# Editing a nanobody against NIF3

Our target is NGG1p interacting factor NIF3 from Candidatus Gottesmanbacteria.

Target sequence: MYKFFVFCPRDEKIVEQIIHTASQAGAGTVGKYTHCAFITEGHGTWYPLPGAEPTIGKVRELSKEEEVRIEMECPKEKMQKVFEAVRKVHPYDKISIDAFSIERFE

Starting nanobody, numbered sequentially along the chain: QVQLVESGGGLVQAGGSLRLSCAASGNISKLVIMGWYRQTPGSQRELVATIWRIRGEFAGNTNYVDSVKGRFTISGDNAKNTVYLQMSSLKPEDTAVYYCNLEYRLEGYGPRYEYWGQGTQVTVSS

The two are predicted to dock like this:
């Protein structure tokens, strides 16, 4: 079982589409419930290094962008299918998804 | 790379209407945010309205400054890659140069790219 995060812009429709698409690919099933996700609002930060693409004329300044982190789980064998499905509908041209192996206690 | 062509400004009496247009050219990104800003002499540019374009289609993701809510409507034409600002119930306070804006990002933590139109004057007389 993997736990994974998807980061996206702070938009309700985008969040709903990502959760729905990931769920159709096999993520987000916990017992008798589907579309299971936890949603966190926050912001990312970064500092561009030399050679980064120009932003509004400035490089090396700290940048901040508001985002949503979508947390879901899926079977390990479905993670590749889930990633490909999410990548197709994600509003960013470039994304990656990191997954963690988890132990469930009940 | 991206070109923005604005039109539709002019002189109008208070209570009247105008429709601004901004045609965008270029293939840039899955998510593009287009919108309008306005500026009066001696002031900073103020956001007026934005709309999101996702995978070639204008979505219903709109945002407005409070002073224009209920009077202005932003919309888009997918085939023409054109954004419109329908301005109604115009007030003298709406007099400004209106600028089309387009921004996008390729990834969440990457650079933001931004383009501006040349601006179009809107003058509302009482």
């Amino acid at each position: 079982m993997y736990k994974f995060f998807v980061f996206c812009p702070r938009d309700e429709k985008i969040v709903e589409q990502i959760i729905h698409t990931a769920s159709q690919a096999g993520a987000g099933t916990v017992g008798k419930y589907t579309h299971c996700a936890f949603i966190t609002e926050g912001h990312g930060t970064w500092y561009p290094l030399p050679g980064a693409e120009p932003t509004i004329g400035k490089v090396r300044e700290l940048s901040k962008e508001e985002e949503v982190r979508i947390e879901m789980e899926c079977p390990k064998e479905k993670m590749q299918k889930v990633f490909e499905a999410v990548r197709k509908v994600h509003p960013y041209d470039k994304i990656s998804i990191d997954a963690f192996s988890i132990e469930r206690f009940e | 790379q991206v070109q923005l062509v604005e039109s539709g400004g002019g002189l109008v009496q208070a209570g009247g209407s105008l429709r601004l247009s901004c045609a965008a050219s270029g293939n840039i990104s899955k998510l593009v945010i287009m919108g309008w800003y306005r500026q009066t002499p001696g002031s900073q540019r103020e956001l007026v309205a934005t709309i999101w374009r996702i995978r070639g289609e204008f979505a219903g993701n709109t945002n407005y400054v409070d002073s224009v809510k209920g009077r202005f409507t932003i919309s888009g034409d997918n085939a023409k890659n054109t954004v419109y600002l329908q301005m109604s119930s115009l007030k003298p306070e709406d007099t400004a140069v209106y600028y089309c804006n387009l921004e996008y990002r390729l990834e969440g933590y990457g650079p933001r790219y931004e383009y501006w139109g040349q601006g179009t004057q809107v003058t509302v007389s009482s």

Every structure and binding outcome here is a prediction, with no measurement behind it.

## S29N

For this binder, S29N is predicted to hinder binding. It swaps a CDR1 hydroxyl for a larger amide, but neither version docks convincingly, so contacts cannot tell us why. The start remains our working design.

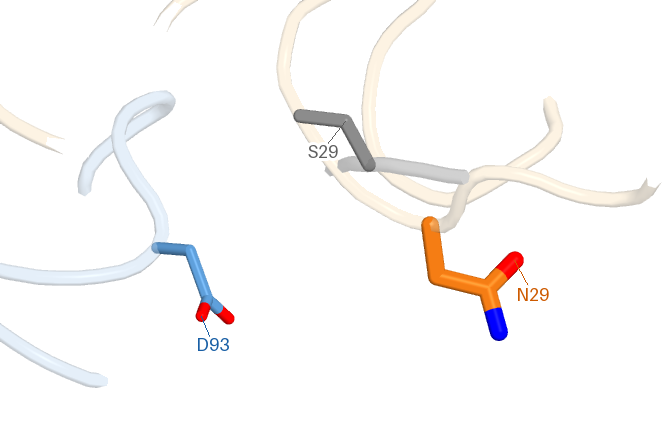
S29N near target Asp93, with the old side chain gray, the new one orange and target residues blue. Each close-up shows one of several predicted models, with close polar atoms joined by dashes; a bond that most other predictions lack is treated as absent in the text.

## G110Y

With G110Y, the modelled binder grips the target worse. A flexible CDR3 glycine becomes a bulky aromatic, the placement stays uncertain, and we keep glycine.

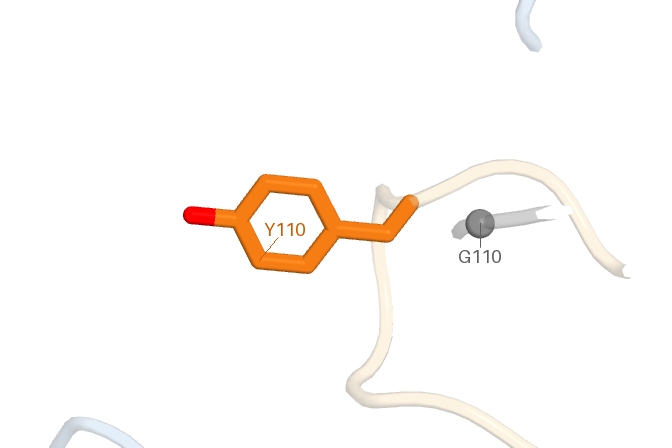
G110Y, with no target residue close enough to draw.

## L31A

The model's verdict on L31A is impaired binding. Trimming this CDR1 leucine removes hydrophobic surface, though without a reliable pose we cannot point to a lost contact. Leucine stays.

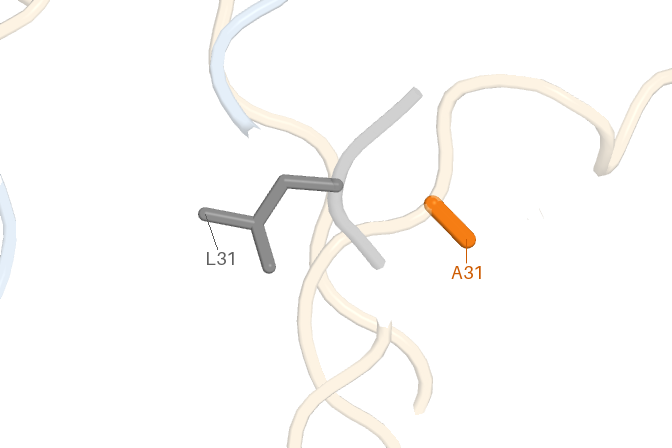
L31A, with the old binder laid onto the new pose and no target residue close enough to draw.

## L31K/I54F

In the L31K/I54F variant, the predicted bond with the target is weaker than in the working design. CDR1 gains a charge and CDR2 a ring. With the docking still unsettled, we cannot apportion blame, and we drop both.

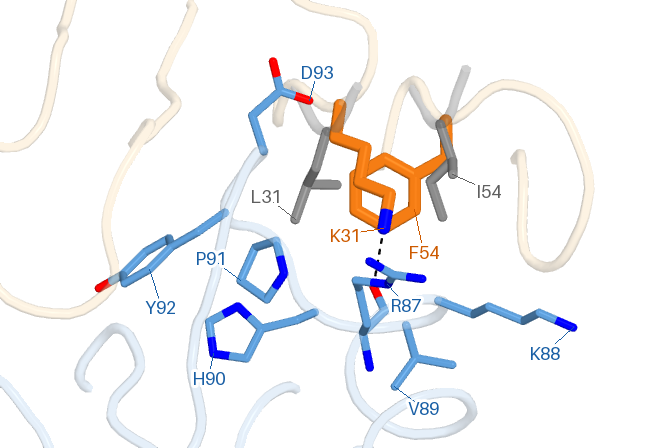
L31K/I54F beside target Arg87 through Asp93, with the old binder laid onto the new pose.

## R105H

Variant R105H behaves in the model much like the working design. The shorter, mostly neutral histidine in CDR3 just grazes target Glu65. That brings no clear benefit, so we keep arginine.

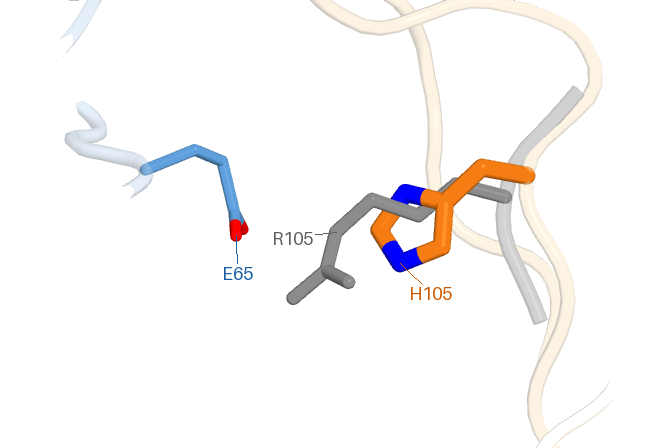
R105H beside target Glu65.

## R112W

For this binder, R112W is predicted to help binding greatly. Where the CDR3 arginine had no dependable placement, tryptophan lies against target Arg60, and their backbones form a hydrogen bond. Plausibly, a broad ring makes a better neighbor for Arg60 than another positive charge. This becomes our working design.

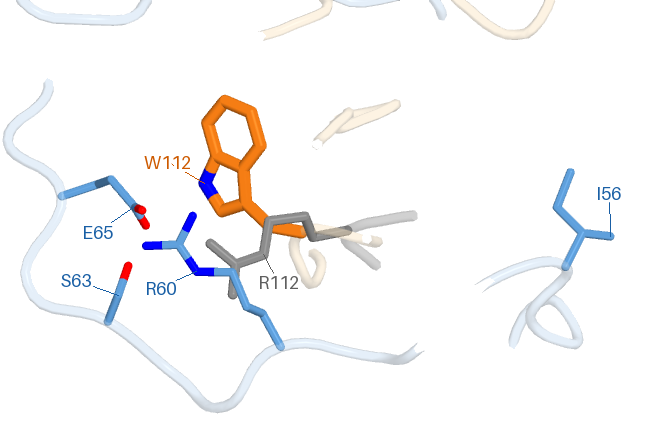
R112W with target Ile56, Arg60, Ser63 and Glu65.

## S29G

With S29G, the modelled binder grips the target far worse. Ser29 in CDR1 only brushes target Asp93, yet with glycine there is no longer a trustworthy pose. So faint a contact hardly explains this; perhaps glycine leaves the loop too flexible. We retain serine.

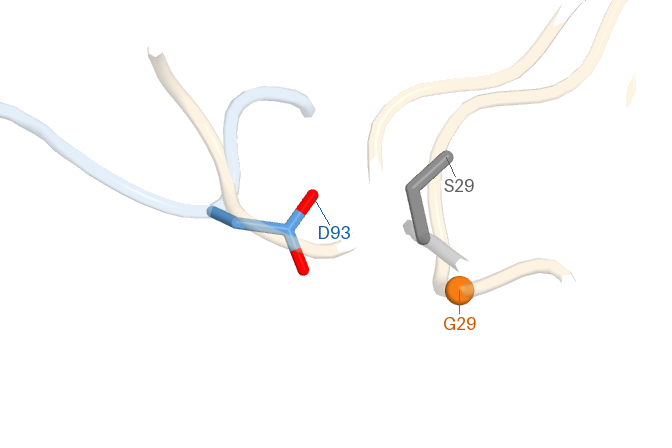
S29G near target Asp93, with the variant laid onto the earlier design's pose.

## G108R

The model's verdict on G108R is improved binding. Glycine at this CDR3 position merely skims target Trp46, Glu67 and Tyr92. Arginine reaches in, packs against Phe7 and Tyr92, and forms a salt bridge with Glu67. A long, positively tipped side chain seems well suited to aromatic rings beside an acid.

Notice the neighbors, too. The binder's Arg105 switches its salt bridge from target Glu67 to Glu65, so each arginine has its own glutamate, and binder Tyr109 settles against target Trp46. We carry G108R forward alongside R112W.

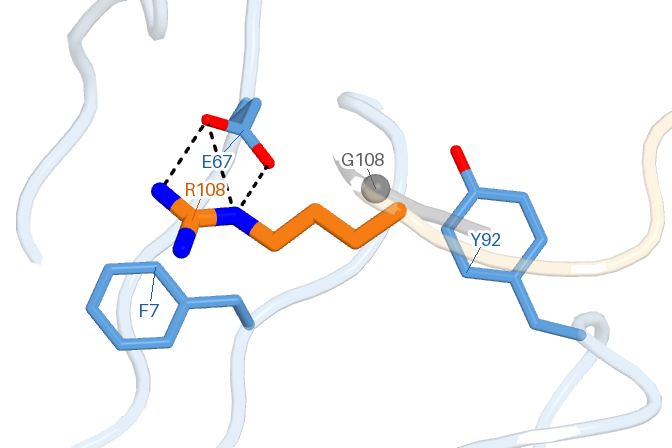
G108R with target Phe7, Glu67 and Tyr92.

## R105Q

In the R105Q variant, the predicted bond with the target is weaker than in the working design. Arg105 rests on target Trp46 and Tyr92 while pairing with Glu65. Neutral glutamine loses the salt bridge and hardly reaches the rings. Binder Leu31 also slips off Tyr92, and binder Trp112 loses a hydrogen bond it has been making to Glu65.

Why was histidine tolerated earlier? Perhaps because that binder had no settled interface to disrupt. We keep Arg105.

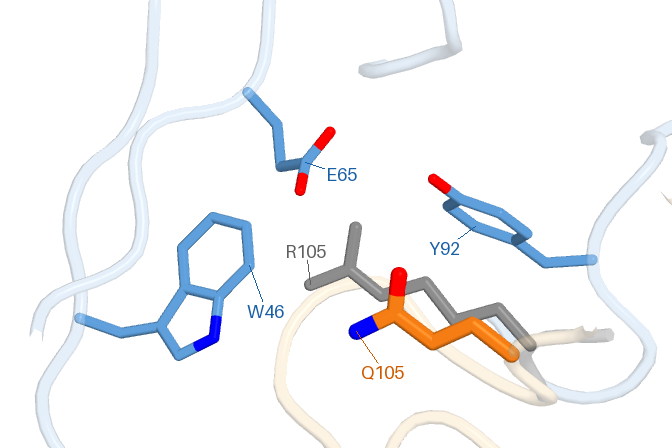
R105Q with target Trp46, Glu65 and Tyr92.

## R105F/Y113V

Variant R105F/Y113V behaves in the model as a severely compromised binder. Phe105 cannot form a salt bridge and makes only glancing contact with target Glu65 and Tyr92. Further along CDR3, Tyr113 lies on target Pro54 and Ile56, whereas the smaller valine meets Ile56 and Gly57.

New hydrogen bonds link binder Ser29 to target Asp93 and the Trp112 backbone to that of target Lys58. However, Trp112 loses its bond to Glu65, and binder Arg55 leaves target Val89. Either edit could contribute, and we take neither.

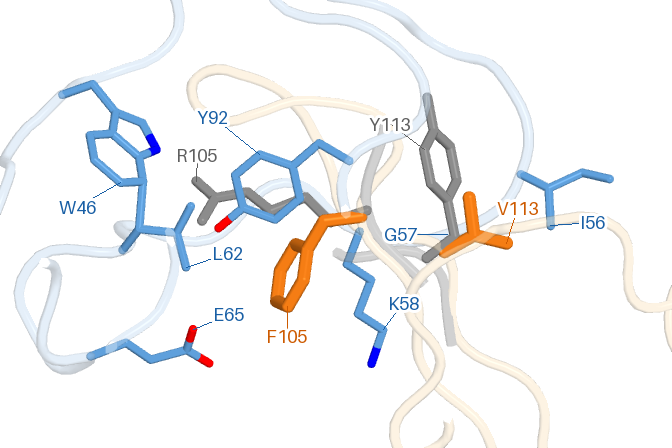
R105F/Y113V among target residues including Trp46, Ile56, Gly57, Glu65 and Tyr92.

## G110W/Y113I

For this binder, G110W/Y113I is predicted to hinder binding. Both edits lie in CDR3. Gly110 grazes target Trp46, and tryptophan, for all its size, only grazes Glu53 and Pro54 instead. Ile113 keeps the tyrosine's contact with target Pro54 but trades Ile56 for Gly57. The added bulk apparently buys little packing, though we cannot separate the two effects. We discard both.

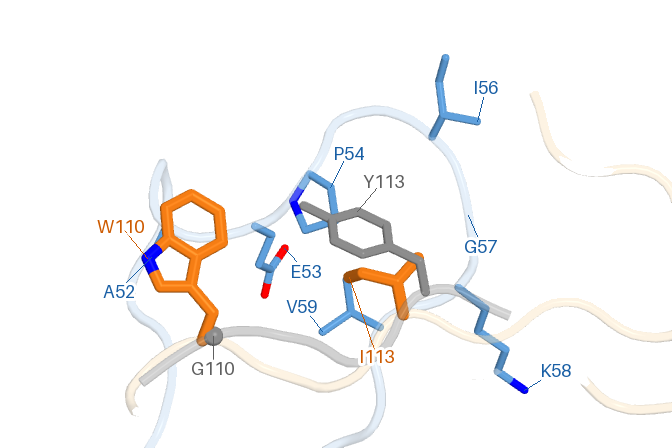
G110W/Y113I beside target Ala52 to Pro54 and Ile56 to Val59.

## L106N

With L106N, the modelled binder grips the target worse. This CDR3 residue forms backbone hydrogen bonds with target Asp93 and Lys94, and those survive. What disappears is leucine's packing against Asp93. That suggests a close fit matters here, even beside a charged residue, so leucine stays.

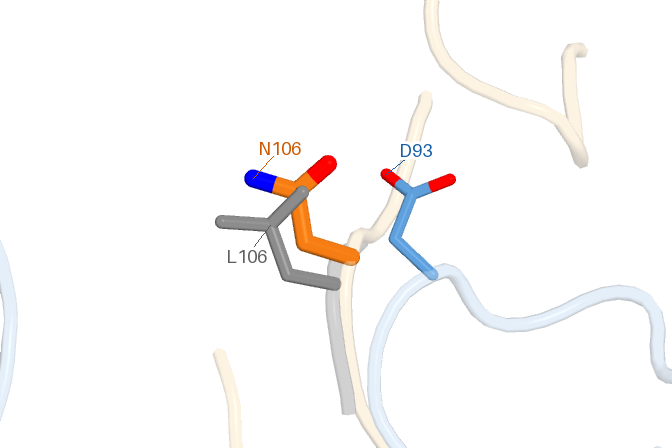
L106N beside target Asp93.

## K30R/E107D

The model's verdict on K30R/E107D is essentially unaltered binding. In CDR1, Lys30 donates hydrogen bonds to the backbone of target Arg87, Lys88 and His90, where a helix gives way to a loop. It also packs on Pro91 and Asp93, and its backbone bonds to Asp93. Arginine loses only the Lys88 bond and adds packing on Tyr92.

In CDR3, the shorter Asp107 still leans on target Lys94, while binder Tyr109 comes off Trp46. Both edits could be neutral, or they could cancel. The working design stands.

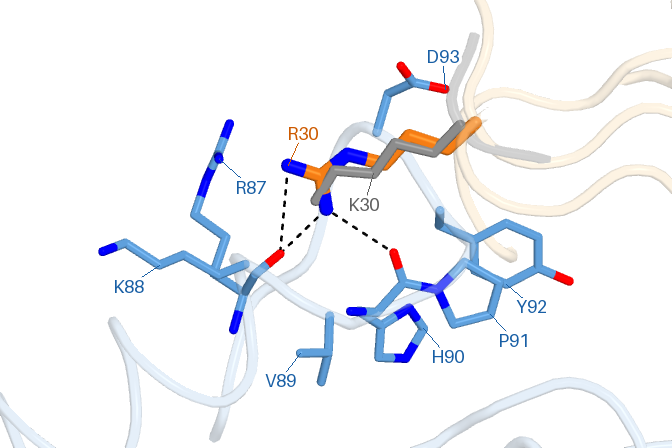
K30R beside target Arg87 through Asp93.

## L31I

In the L31I variant, the predicted bond with the target is weaker than in the working design. Both isomers pack on target Pro91 and Tyr92, but isoleucine loses the backbone hydrogen bond to Pro91. Branching nearer the backbone may nudge CDR1 out of position. Since alanine also fared poorly, leucine's particular size and shape seem to matter, and we keep it.

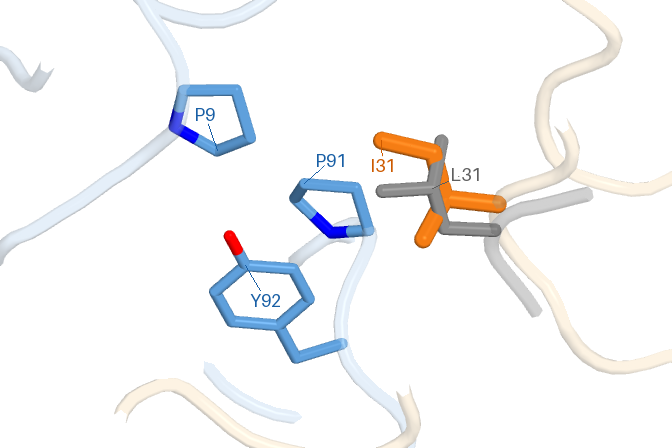
L31I with target Pro9, Pro91 and Tyr92.

## S29A/K30R

Variant S29A/K30R behaves in the model as an improved binder. Ala29, like serine, only brushes target Asp93. Arg30 keeps lysine's hydrogen bonds to the Arg87 and His90 backbones and its contacts with Pro91 and Asp93. It loses the Lys88 bond and comes close to the like charge of Arg87.

These contacts do not explain the gain. Neither edit was tried alone, so we credit the pair and carry both forward.

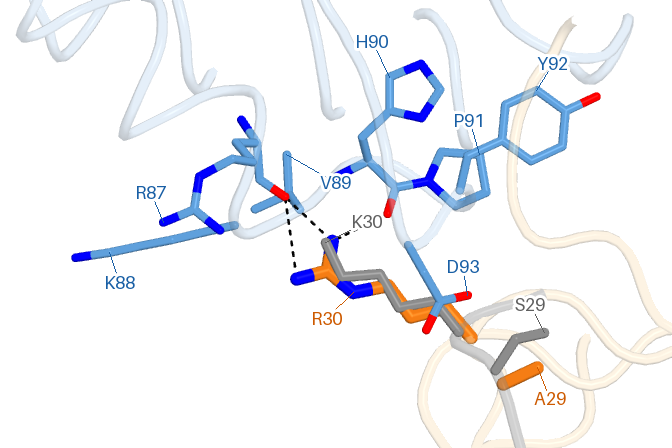
S29A/K30R beside target Arg87 through Asp93.

## R55F/R105N

For this binder, R55F/R105N is predicted to hinder binding. Arg55 in CDR2 packs on target Val89 and hydrogen-bonds to its backbone and to Gln17. Phenylalanine packs on Val89 and His90, but its ring cannot supply those bonds. Asn105 gives up the Glu65 salt bridge and the packing on Trp46, and scarcely reaches Tyr92.

Elsewhere, the binder's Leu31, Ile54 and Trp112 lose contacts with Tyr92, Pro91 and Glu65, respectively. Either edit could be costly, and both arginines stay.

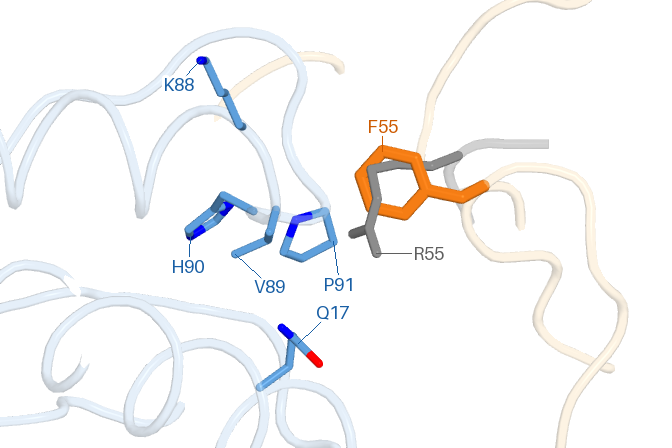
R55F with target Gln17 and Lys88 through Pro91.

## What this target wants

The best design carries S29A/K30R/G108R/R112W. It is predicted to bind far better than the start, with moderate confidence in its interface.

Its sequence is: QVQLVESGGGLVQAGGSLRLSCAASGNIARLVIMGWYRQTPGSQRELVATIWRIRGEFAGNTNYVDSVKGRFTISGDNAKNTVYLQMSSLKPEDTAVYYCNLEYRLERYGPWYEYWGQGTQVTVSS

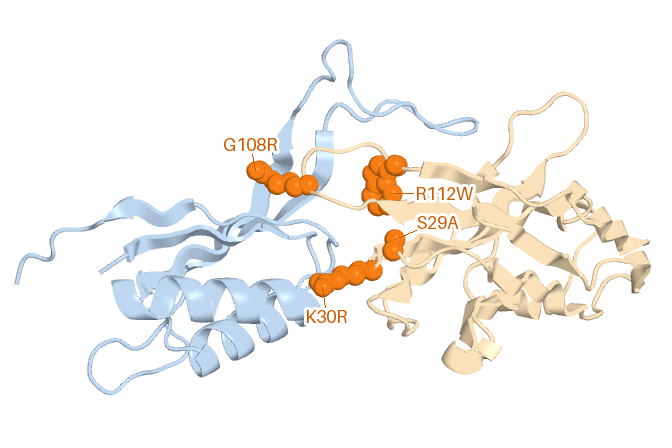
The final complex, with the target pale blue, the binder pale orange and side chains that differ from the start as orange spheres.

The predictions favor long, positive side chains at binder positions 105 and 108, pairing with Glu65 and Glu67 on a target strand while packing against nearby aromatics. They also favor tryptophan at 112, which ends up hydrogen-bonded to Glu65.

Along the target's His90 to Lys94 loop, they favor leucines at binder positions 31 and 106, which combine packing with backbone hydrogen bonds. Long hydrogen-bond donors at 30 and 55 reach the target backbone around the end of the preceding helix, and alanine at 29 does well alongside Arg30.

Other binder contacts were not tested individually. Trp52 and Ile54 cover target Ile14, Asn61 bonds to Asp11, Glu107 pairs with Lys94, Tyr109 rests on Trp46, and Glu114 and Tyr115 meet Lys58 and Ile56.

Finally, the predictions argue against glycine or asparagine at 29, replacing either leucine, and removing the charge at 105 once it has a partner. Designs with an aromatic at 110 or a smaller branched residue at 113 also fare worse, although position 113 was only ever changed together with another.